Scientist: What surface does this antibody Fv cover on its target, the ascorbate-specific PTS system EIIA component from Helcococcus?

The target sequence is: MDITKIIKKENISIIDKKLNWKEAIRLAASPLVEQGYVEKRYPEEIIKNTLEFGPYYILVEDVAFLHVRPEQGVISDQIGILLNKIPVSFSKGDKSKDVKLFITFAAECSENHLEIMQLLAEILGDEDKIKSLLDSVDENEIYNLITNF

The starting Fv is: VH: EVQLQESGPSLVKPSQTLSLTCSVTGDSDSYEAWSWIRKFPGNKLEYMGYITSDGSTSYHPSLKSRISITRDTSKNQHYLQLSSVTTEDTATYYCANIADDYWGEGTLVTVSA VL: DIVLTQSPATLSVTPGDSVSLSCRASQSILRALHWYQQKSHESPRLLIKYAKTLESGIPSRFSGSGSGTDFTLSINSVETEDFGMYFCQQNLLIKFTFGGGTKLEIK

Colleague: It covers a helix end and loop bearing Glu52, Phe53 and Leu59, a loop with His67 and Arg69, and a helical face from His113 to Ala121. Every structure and outcome here is computed, and none is measured. Binder residues are tagged HC or LC for the heavy or light chain, and untagged residues are the target's. Numbering runs sequentially along each chain, without an antibody scheme. Each trial builds on the best design so far, the reference.

Scientist: How would HC Y50T with LC L93E change engagement with the target?

Colleague: They greatly weaken predicted engagement. In the reference, HC Tyr50 rests against Glu52 and LC Leu93 against His113. The variant cannot be placed reliably, so I can only infer a cost from removing a ring, putting charge at a packing site, or both.

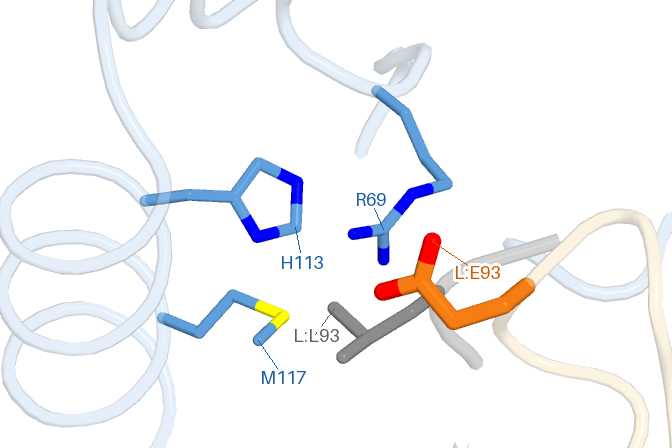
LC L93E, with the old side chain gray, the new one orange, and target Arg69, His113 and Met117 blue. Here and below, any dashes link polar atoms that lie close in one sampled model; the text counts only contacts that most of the models share.

Scientist: Explain what LC L30P with LC F96W does to binding.

Colleague: The pair severely impairs predicted binding and leaves no dependable pose. LC Leu30 normally lies against Leu59, Met117 and Ala121, and LC Phe96 against Phe53. Proline may distort its loop, and tryptophan may crowd Phe53, but their effects cannot be separated.

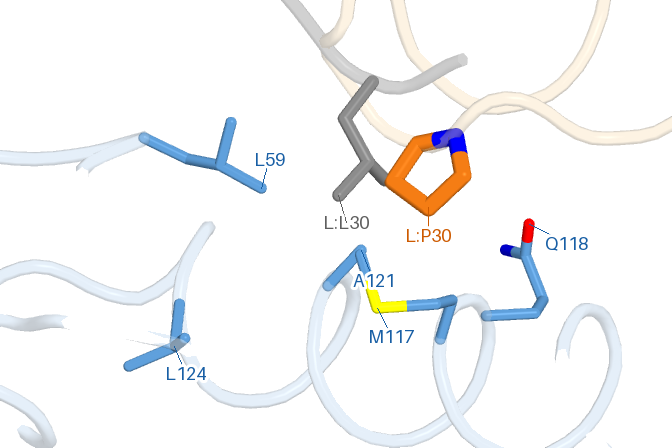
LC L30P beside target Leu59, Met117 and Ala121.

Scientist: I wonder whether HC S56I with HC A99V makes this a weaker binder.

Colleague: It is predicted to be far stronger, in fact, and becomes the reference. HC Ala99 only grazes Glu52, Phe53 and Gly54, whereas valine settles against Phe53. HC Ile56 brushes Arg69, where serine has no lasting contact, and HC Tyr31 gains packing along Glu52, Phe53 and Gly54. Better burial of Phe53 is a plausible reason, though neither substitution is tested alone.

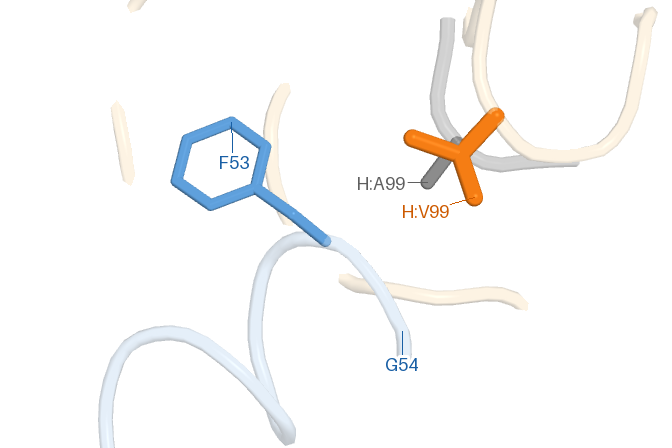
HC A99V near target Phe53 and Gly54, with the old binder overlaid on the new pose.

Scientist: Does the variant with LC L30F and LC L93N outperform the reference?

Colleague: No, it is predicted to underperform badly, and its placement is uncertain. In this reference, LC Leu30 touches Leu59, Met117, Ala121 and Leu124, while LC Leu93 meets His67 and His113. Phenylalanine stays hydrophobic but needs more room, and asparagine gives up nonpolar surface. This trial alone cannot say which matters.

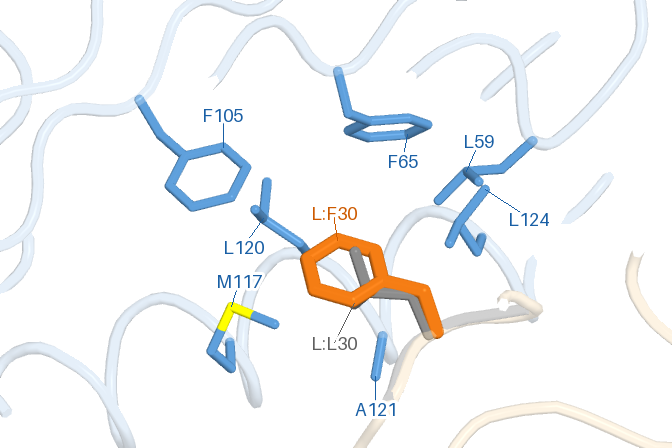
LC L30F overlaid on the earlier pose, among target Leu59, Phe65 and Met117.

Scientist: Suppose HC Y50R and LC L30V go in. What happens to binding?

Colleague: Predicted binding decreases sharply, with no trustworthy pose. In the reference, HC Tyr50 now leans on Phe53 and hydrogen-bonds to Arg69. Arginine there might repel Arg69, while the shorter valine might fall short of the hydrophobic patch that LC Leu30 reaches.

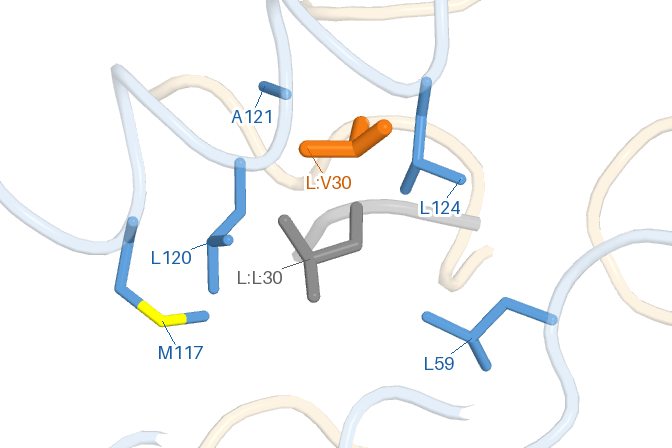
LC L30V overlaid on the earlier pose, facing target Leu59, Met117 and Leu124.

Scientist: Is HC Y31S with LC Y50K worth pursuing for binding?

Colleague: No, it is expected to bind far worse. It removes the HC Tyr31 ring from Glu52, Phe53 and Gly54, and the LC Tyr50 ring from Leu59. Small serine and charged lysine probably replace that packing poorly, although no reliable arrangement emerges to check.

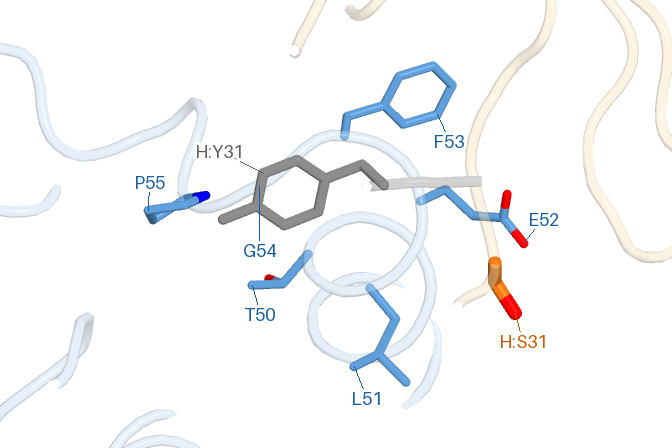
HC Y31S overlaid on the earlier pose, by target Glu52, Phe53 and Gly54.

Scientist: How would HC V99L with LC Y50T change engagement?

Colleague: They weaken modelled engagement by a large margin. HC Leu99 still meets Phe53, as valine does, but LC Thr50 loses the tyrosine's contact with Leu59 and finds no steady replacement. That is the visible loss, though leucine's different shape could also contribute.

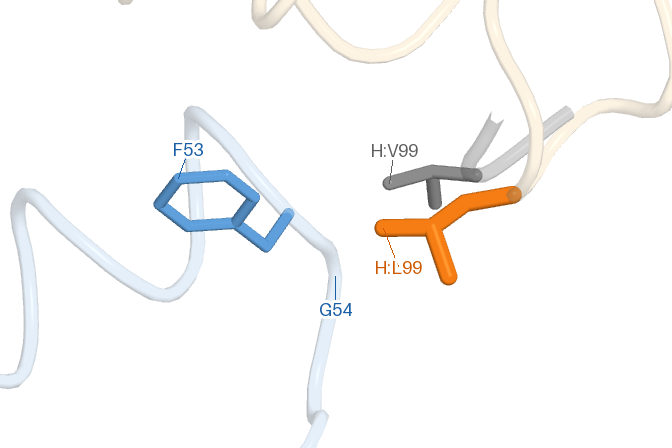
HC V99L next to target Phe53 and Gly54.

Scientist: Explain what LC L93I with LC I94M does to binding.

Colleague: It greatly impairs predicted binding. LC Ile93 keeps His113 but trades His67 for Leu114. LC Met94 keeps Asn49, Phe53 and Tyr56 and adds Arg69. Those local contacts hardly explain the drop, but HC Tyr31 also loses Phe53 and Gly54, suggesting that even conservative substitutions can disturb the fit elsewhere.

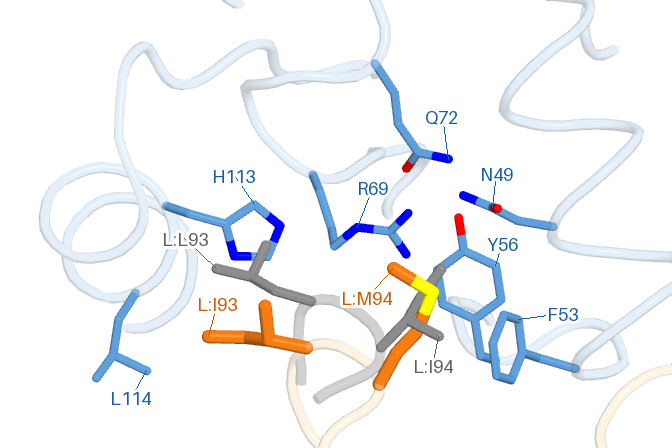
LC L93I and LC I94M with target Asn49, Phe53, Tyr56, Arg69, His113 and Leu114.

Scientist: Might HC Y50I with HC I56W make a weaker binder?

Colleague: Not weaker, just about equivalent in the predictions, so the reference stays. HC Ile50 meets Glu52 instead of Phe53 and Arg69, and HC Trp56 lies against Lys48 instead of brushing Arg69. The pose shifts and HC Tyr31 loses its packing. Meanwhile, HC Glu32 gains a salt bridge to Lys22 and contact with Leu51, and HC Tyr47 hydrogen-bonds to Glu52. Gains and losses appear to cancel.

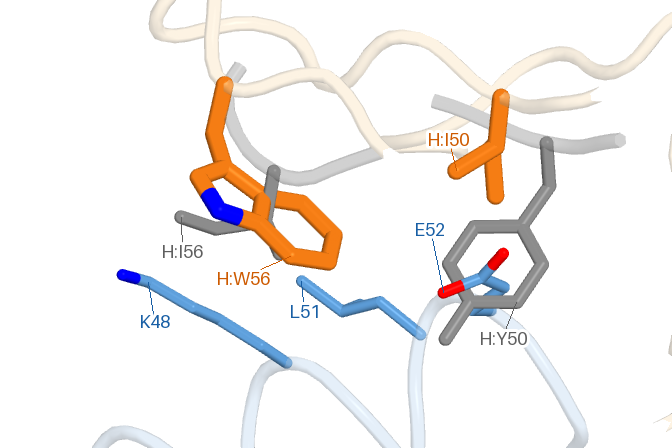
HC Y50I and HC I56W near target Lys48, Leu51 and Glu52, with the old binder overlaid on the new pose.

Scientist: Does HC Y50F with LC Y50F outperform the reference?

Colleague: No, its computed binding is worse. Lacking the hydroxyl, HC Phe50 loses the Arg69 hydrogen bond, and it moves from Phe53 to Leu51 and Glu52. LC Phe50 keeps Leu59 and adds Ile58. The pose shifts here too, bringing HC Glu32 to Lys22, HC Ala33 to Leu51 and HC Tyr47 to Glu52, while HC Tyr31 loses its packing. This time the new contacts apparently fail to compensate.

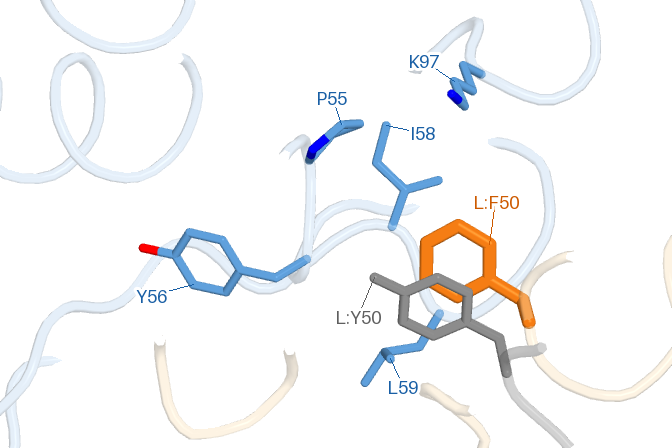
LC Y50F beside target Tyr56, Ile58 and Leu59.

Scientist: If LC L30H and LC Y50W are introduced, what happens to binding?

Colleague: Expected binding falls steeply, and the variant has no well-defined pose. Both original residues touch Leu59. Histidine may be too polar for that hydrophobic neighborhood, and tryptophan may not fit the tyrosine's space.

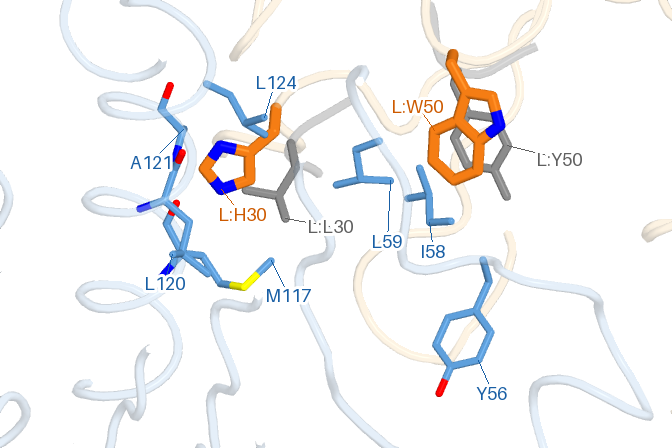
LC L30H and LC Y50W overlaid on the earlier pose, around target Ile58, Leu59 and Met117.

Scientist: Is HC Y31D with LC L93N worth pursuing?

Colleague: No, it is predicted to bind far worse and cannot be positioned with confidence. Aspartate would replace the HC Tyr31 ring with a negative charge near Glu52. Asparagine would again put a polar group where LC Leu93 packs against His67 and His113. Either could be costly.

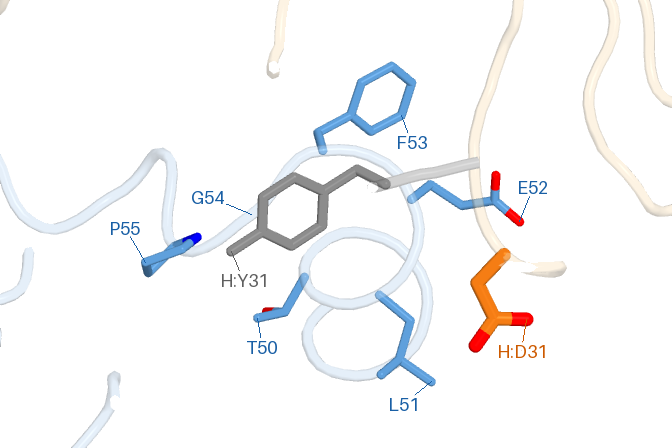
HC Y31D overlaid on the earlier pose, near target Glu52, Phe53 and Gly54.

Scientist: How would HC Y31D change engagement when paired with HC Y50R?

Colleague: Predicted engagement is again much weaker, with no credible pose. Both tyrosines touch Phe53 in the reference, so the pair probably uncovers that ring. It may also set like charges together, aspartate near Glu52 and arginine near Arg69.

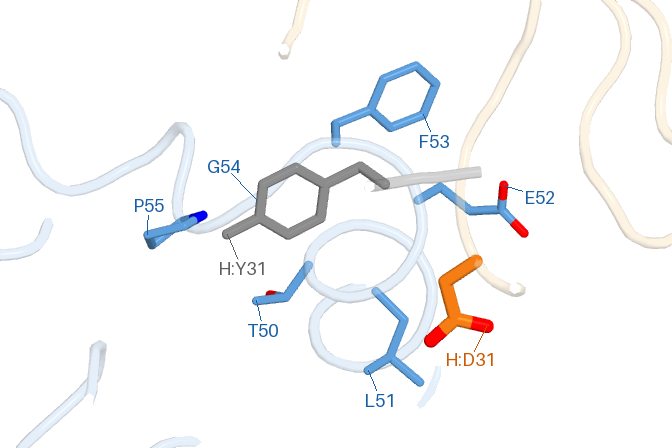
HC Y31D overlaid on the earlier pose, along target Thr50 through Pro55.

Scientist: Explain what LC Q27I with LC L30F does to binding.

Colleague: It enhances predicted binding, and both substitutions enter the reference. LC Ile27 keeps Leu114 and adds Gln118. LC Phe30 retains Leu59, Met117 and Ala121 and trades Leu124 for Val60 and Phe65, plausibly filling the hydrophobic patch more fully. Hydrogen bonds involving backbone now link HC Glu32 to Glu52 and LC Arg31 to Ile58, and LC Leu93 reaches Phe105. Against that, HC Tyr31 loses Phe53 and Gly54, and LC Tyr50 loses Leu59. Since phenylalanine is accommodated here, its earlier poor showing may owe more to LC L93N.

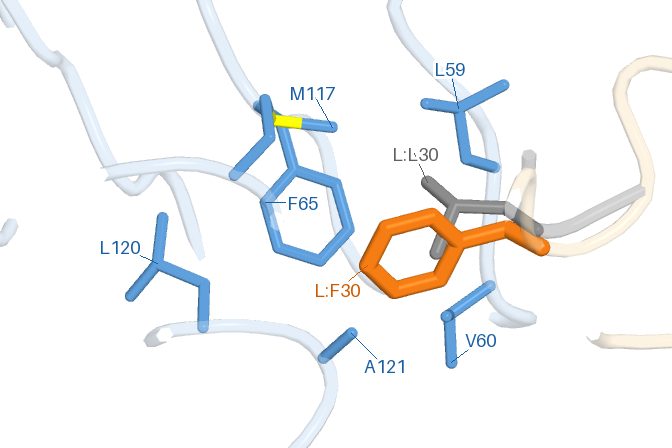
LC L30F among target Leu59, Val60, Phe65 and Met117, with the old binder overlaid on the new pose.

Scientist: Could you tell me whether HC D54L with LC F96I makes a weaker binder?

Colleague: Yes, a far weaker one in the predictions. HC Asp54 forms a salt bridge with Lys48, despite lying near the like charge of Glu52, whereas leucine merely rests against Lys48. LC Ile96 loses the phenylalanine's contact with Phe53. Backbone hydrogen bonds also disappear from HC Ala33 and HC Ser53 to Glu52, and from LC Ser28 to Gln118. Any relief from repulsion seems outweighed.

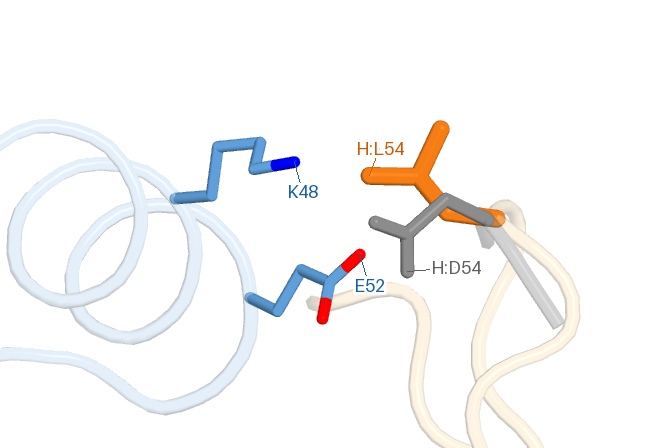
HC D54L with target Lys48 and Glu52.

Scientist: Does HC A33M with HC S53I outperform the reference?

Colleague: No, it is modelled to underperform. HC Met33 keeps Phe53 but loses the backbone hydrogen bond to Glu52. HC Ile53 only skims Glu52, which serine holds through backbone and side-chain hydrogen bonds. HC Glu32 also loses its bond to Glu52, and LC Phe96 comes off Phe53. The bulkier side chains probably prevent the close approach this polar network needs.

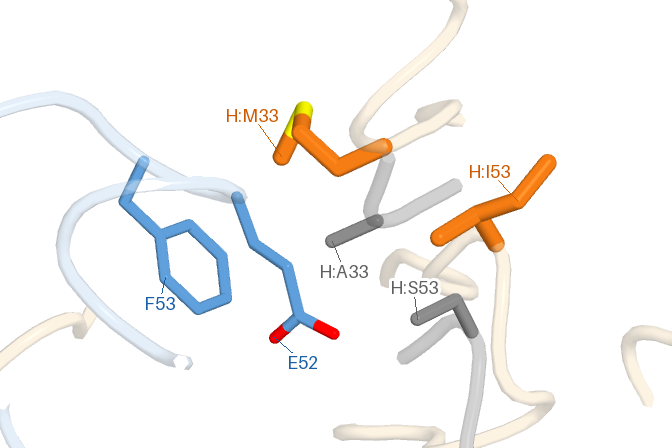
HC A33M and HC S53I beside target Glu52 and Phe53.

Scientist: Suppose LC T53E and LC I94L are introduced. What happens to binding?

Colleague: Predicted binding increases, and both are kept. LC Thr53 has no stable partner, whereas glutamate forms a salt bridge with Lys97. LC Leu94 preserves the isoleucine's packing on Phe53 and Tyr56 and adds Asn49. Charge pairing, a better-fitting branch, or both could account for the gain.

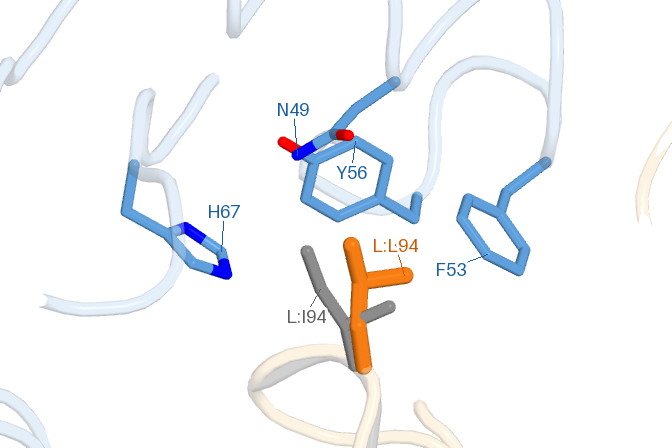
LC I94L with target Asn49, Phe53, Tyr56 and His67.

Scientist: Which design is best overall?

Colleague: The one carrying HC S56I and A99V with LC Q27I, L30F, T53E and I94L. It is predicted to bind far better than the start, and its interface is modelled with confidence.

Its sequence is: VH: EVQLQESGPSLVKPSQTLSLTCSVTGDSDSYEAWSWIRKFPGNKLEYMGYITSDGITSYHPSLKSRISITRDTSKNQHYLQLSSVTTEDTATYYCANIVDDYWGEGTLVTVSA VL: DIVLTQSPATLSVTPGDSVSLSCRASISIFRALHWYQQKSHESPRLLIKYAKELESGIPSRFSGSGSGTDFTLSINSVETEDFGMYFCQQNLLLKFTFGGGTKLEIK

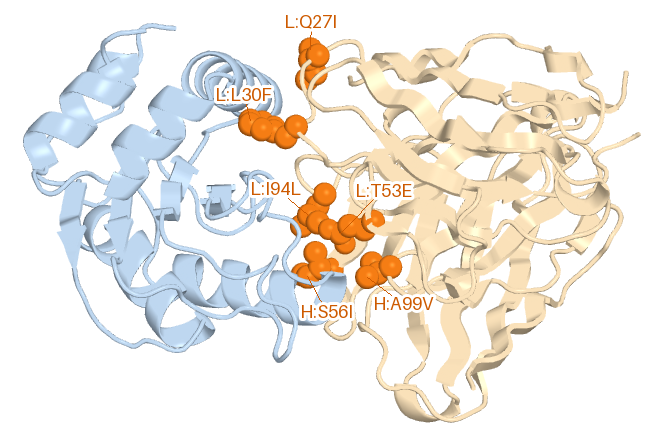
The whole final complex, with the target pale blue, the binder pale orange, and side chains that differ from the start as orange spheres.

Scientist: What does this target want from a binder?

Colleague: The predictions favor hydrophobic packing in two regions. Around Phe53, they favor aromatic HC Tyr31, HC Tyr50 and LC Phe96 alongside aliphatic HC Val99 and LC Leu94. Around Met117, they favor a large nonpolar residue, LC Phe30, reaching Leu59, Val60 and Phe65, with LC Leu93 against His67, Phe105 and His113, and LC Ile27 by Gln118.

They also favor matched polar contacts: small HC Ala33 and HC Ser53 hydrogen-bonding to Glu52, and acidic HC Asp54 and LC Glu53 facing Lys48 and Lys97, respectively.

They disfavor polar replacements at LC positions 30 and 93, charged ones at HC positions 31 and 50, and bulk at HC positions 33 and 53. Shape matters too, since several swaps between hydrophobic residues fare poorly, although a shifted pose can tolerate losing HC Tyr50. Because every trial pairs substitutions, these preferences for single positions remain inferences.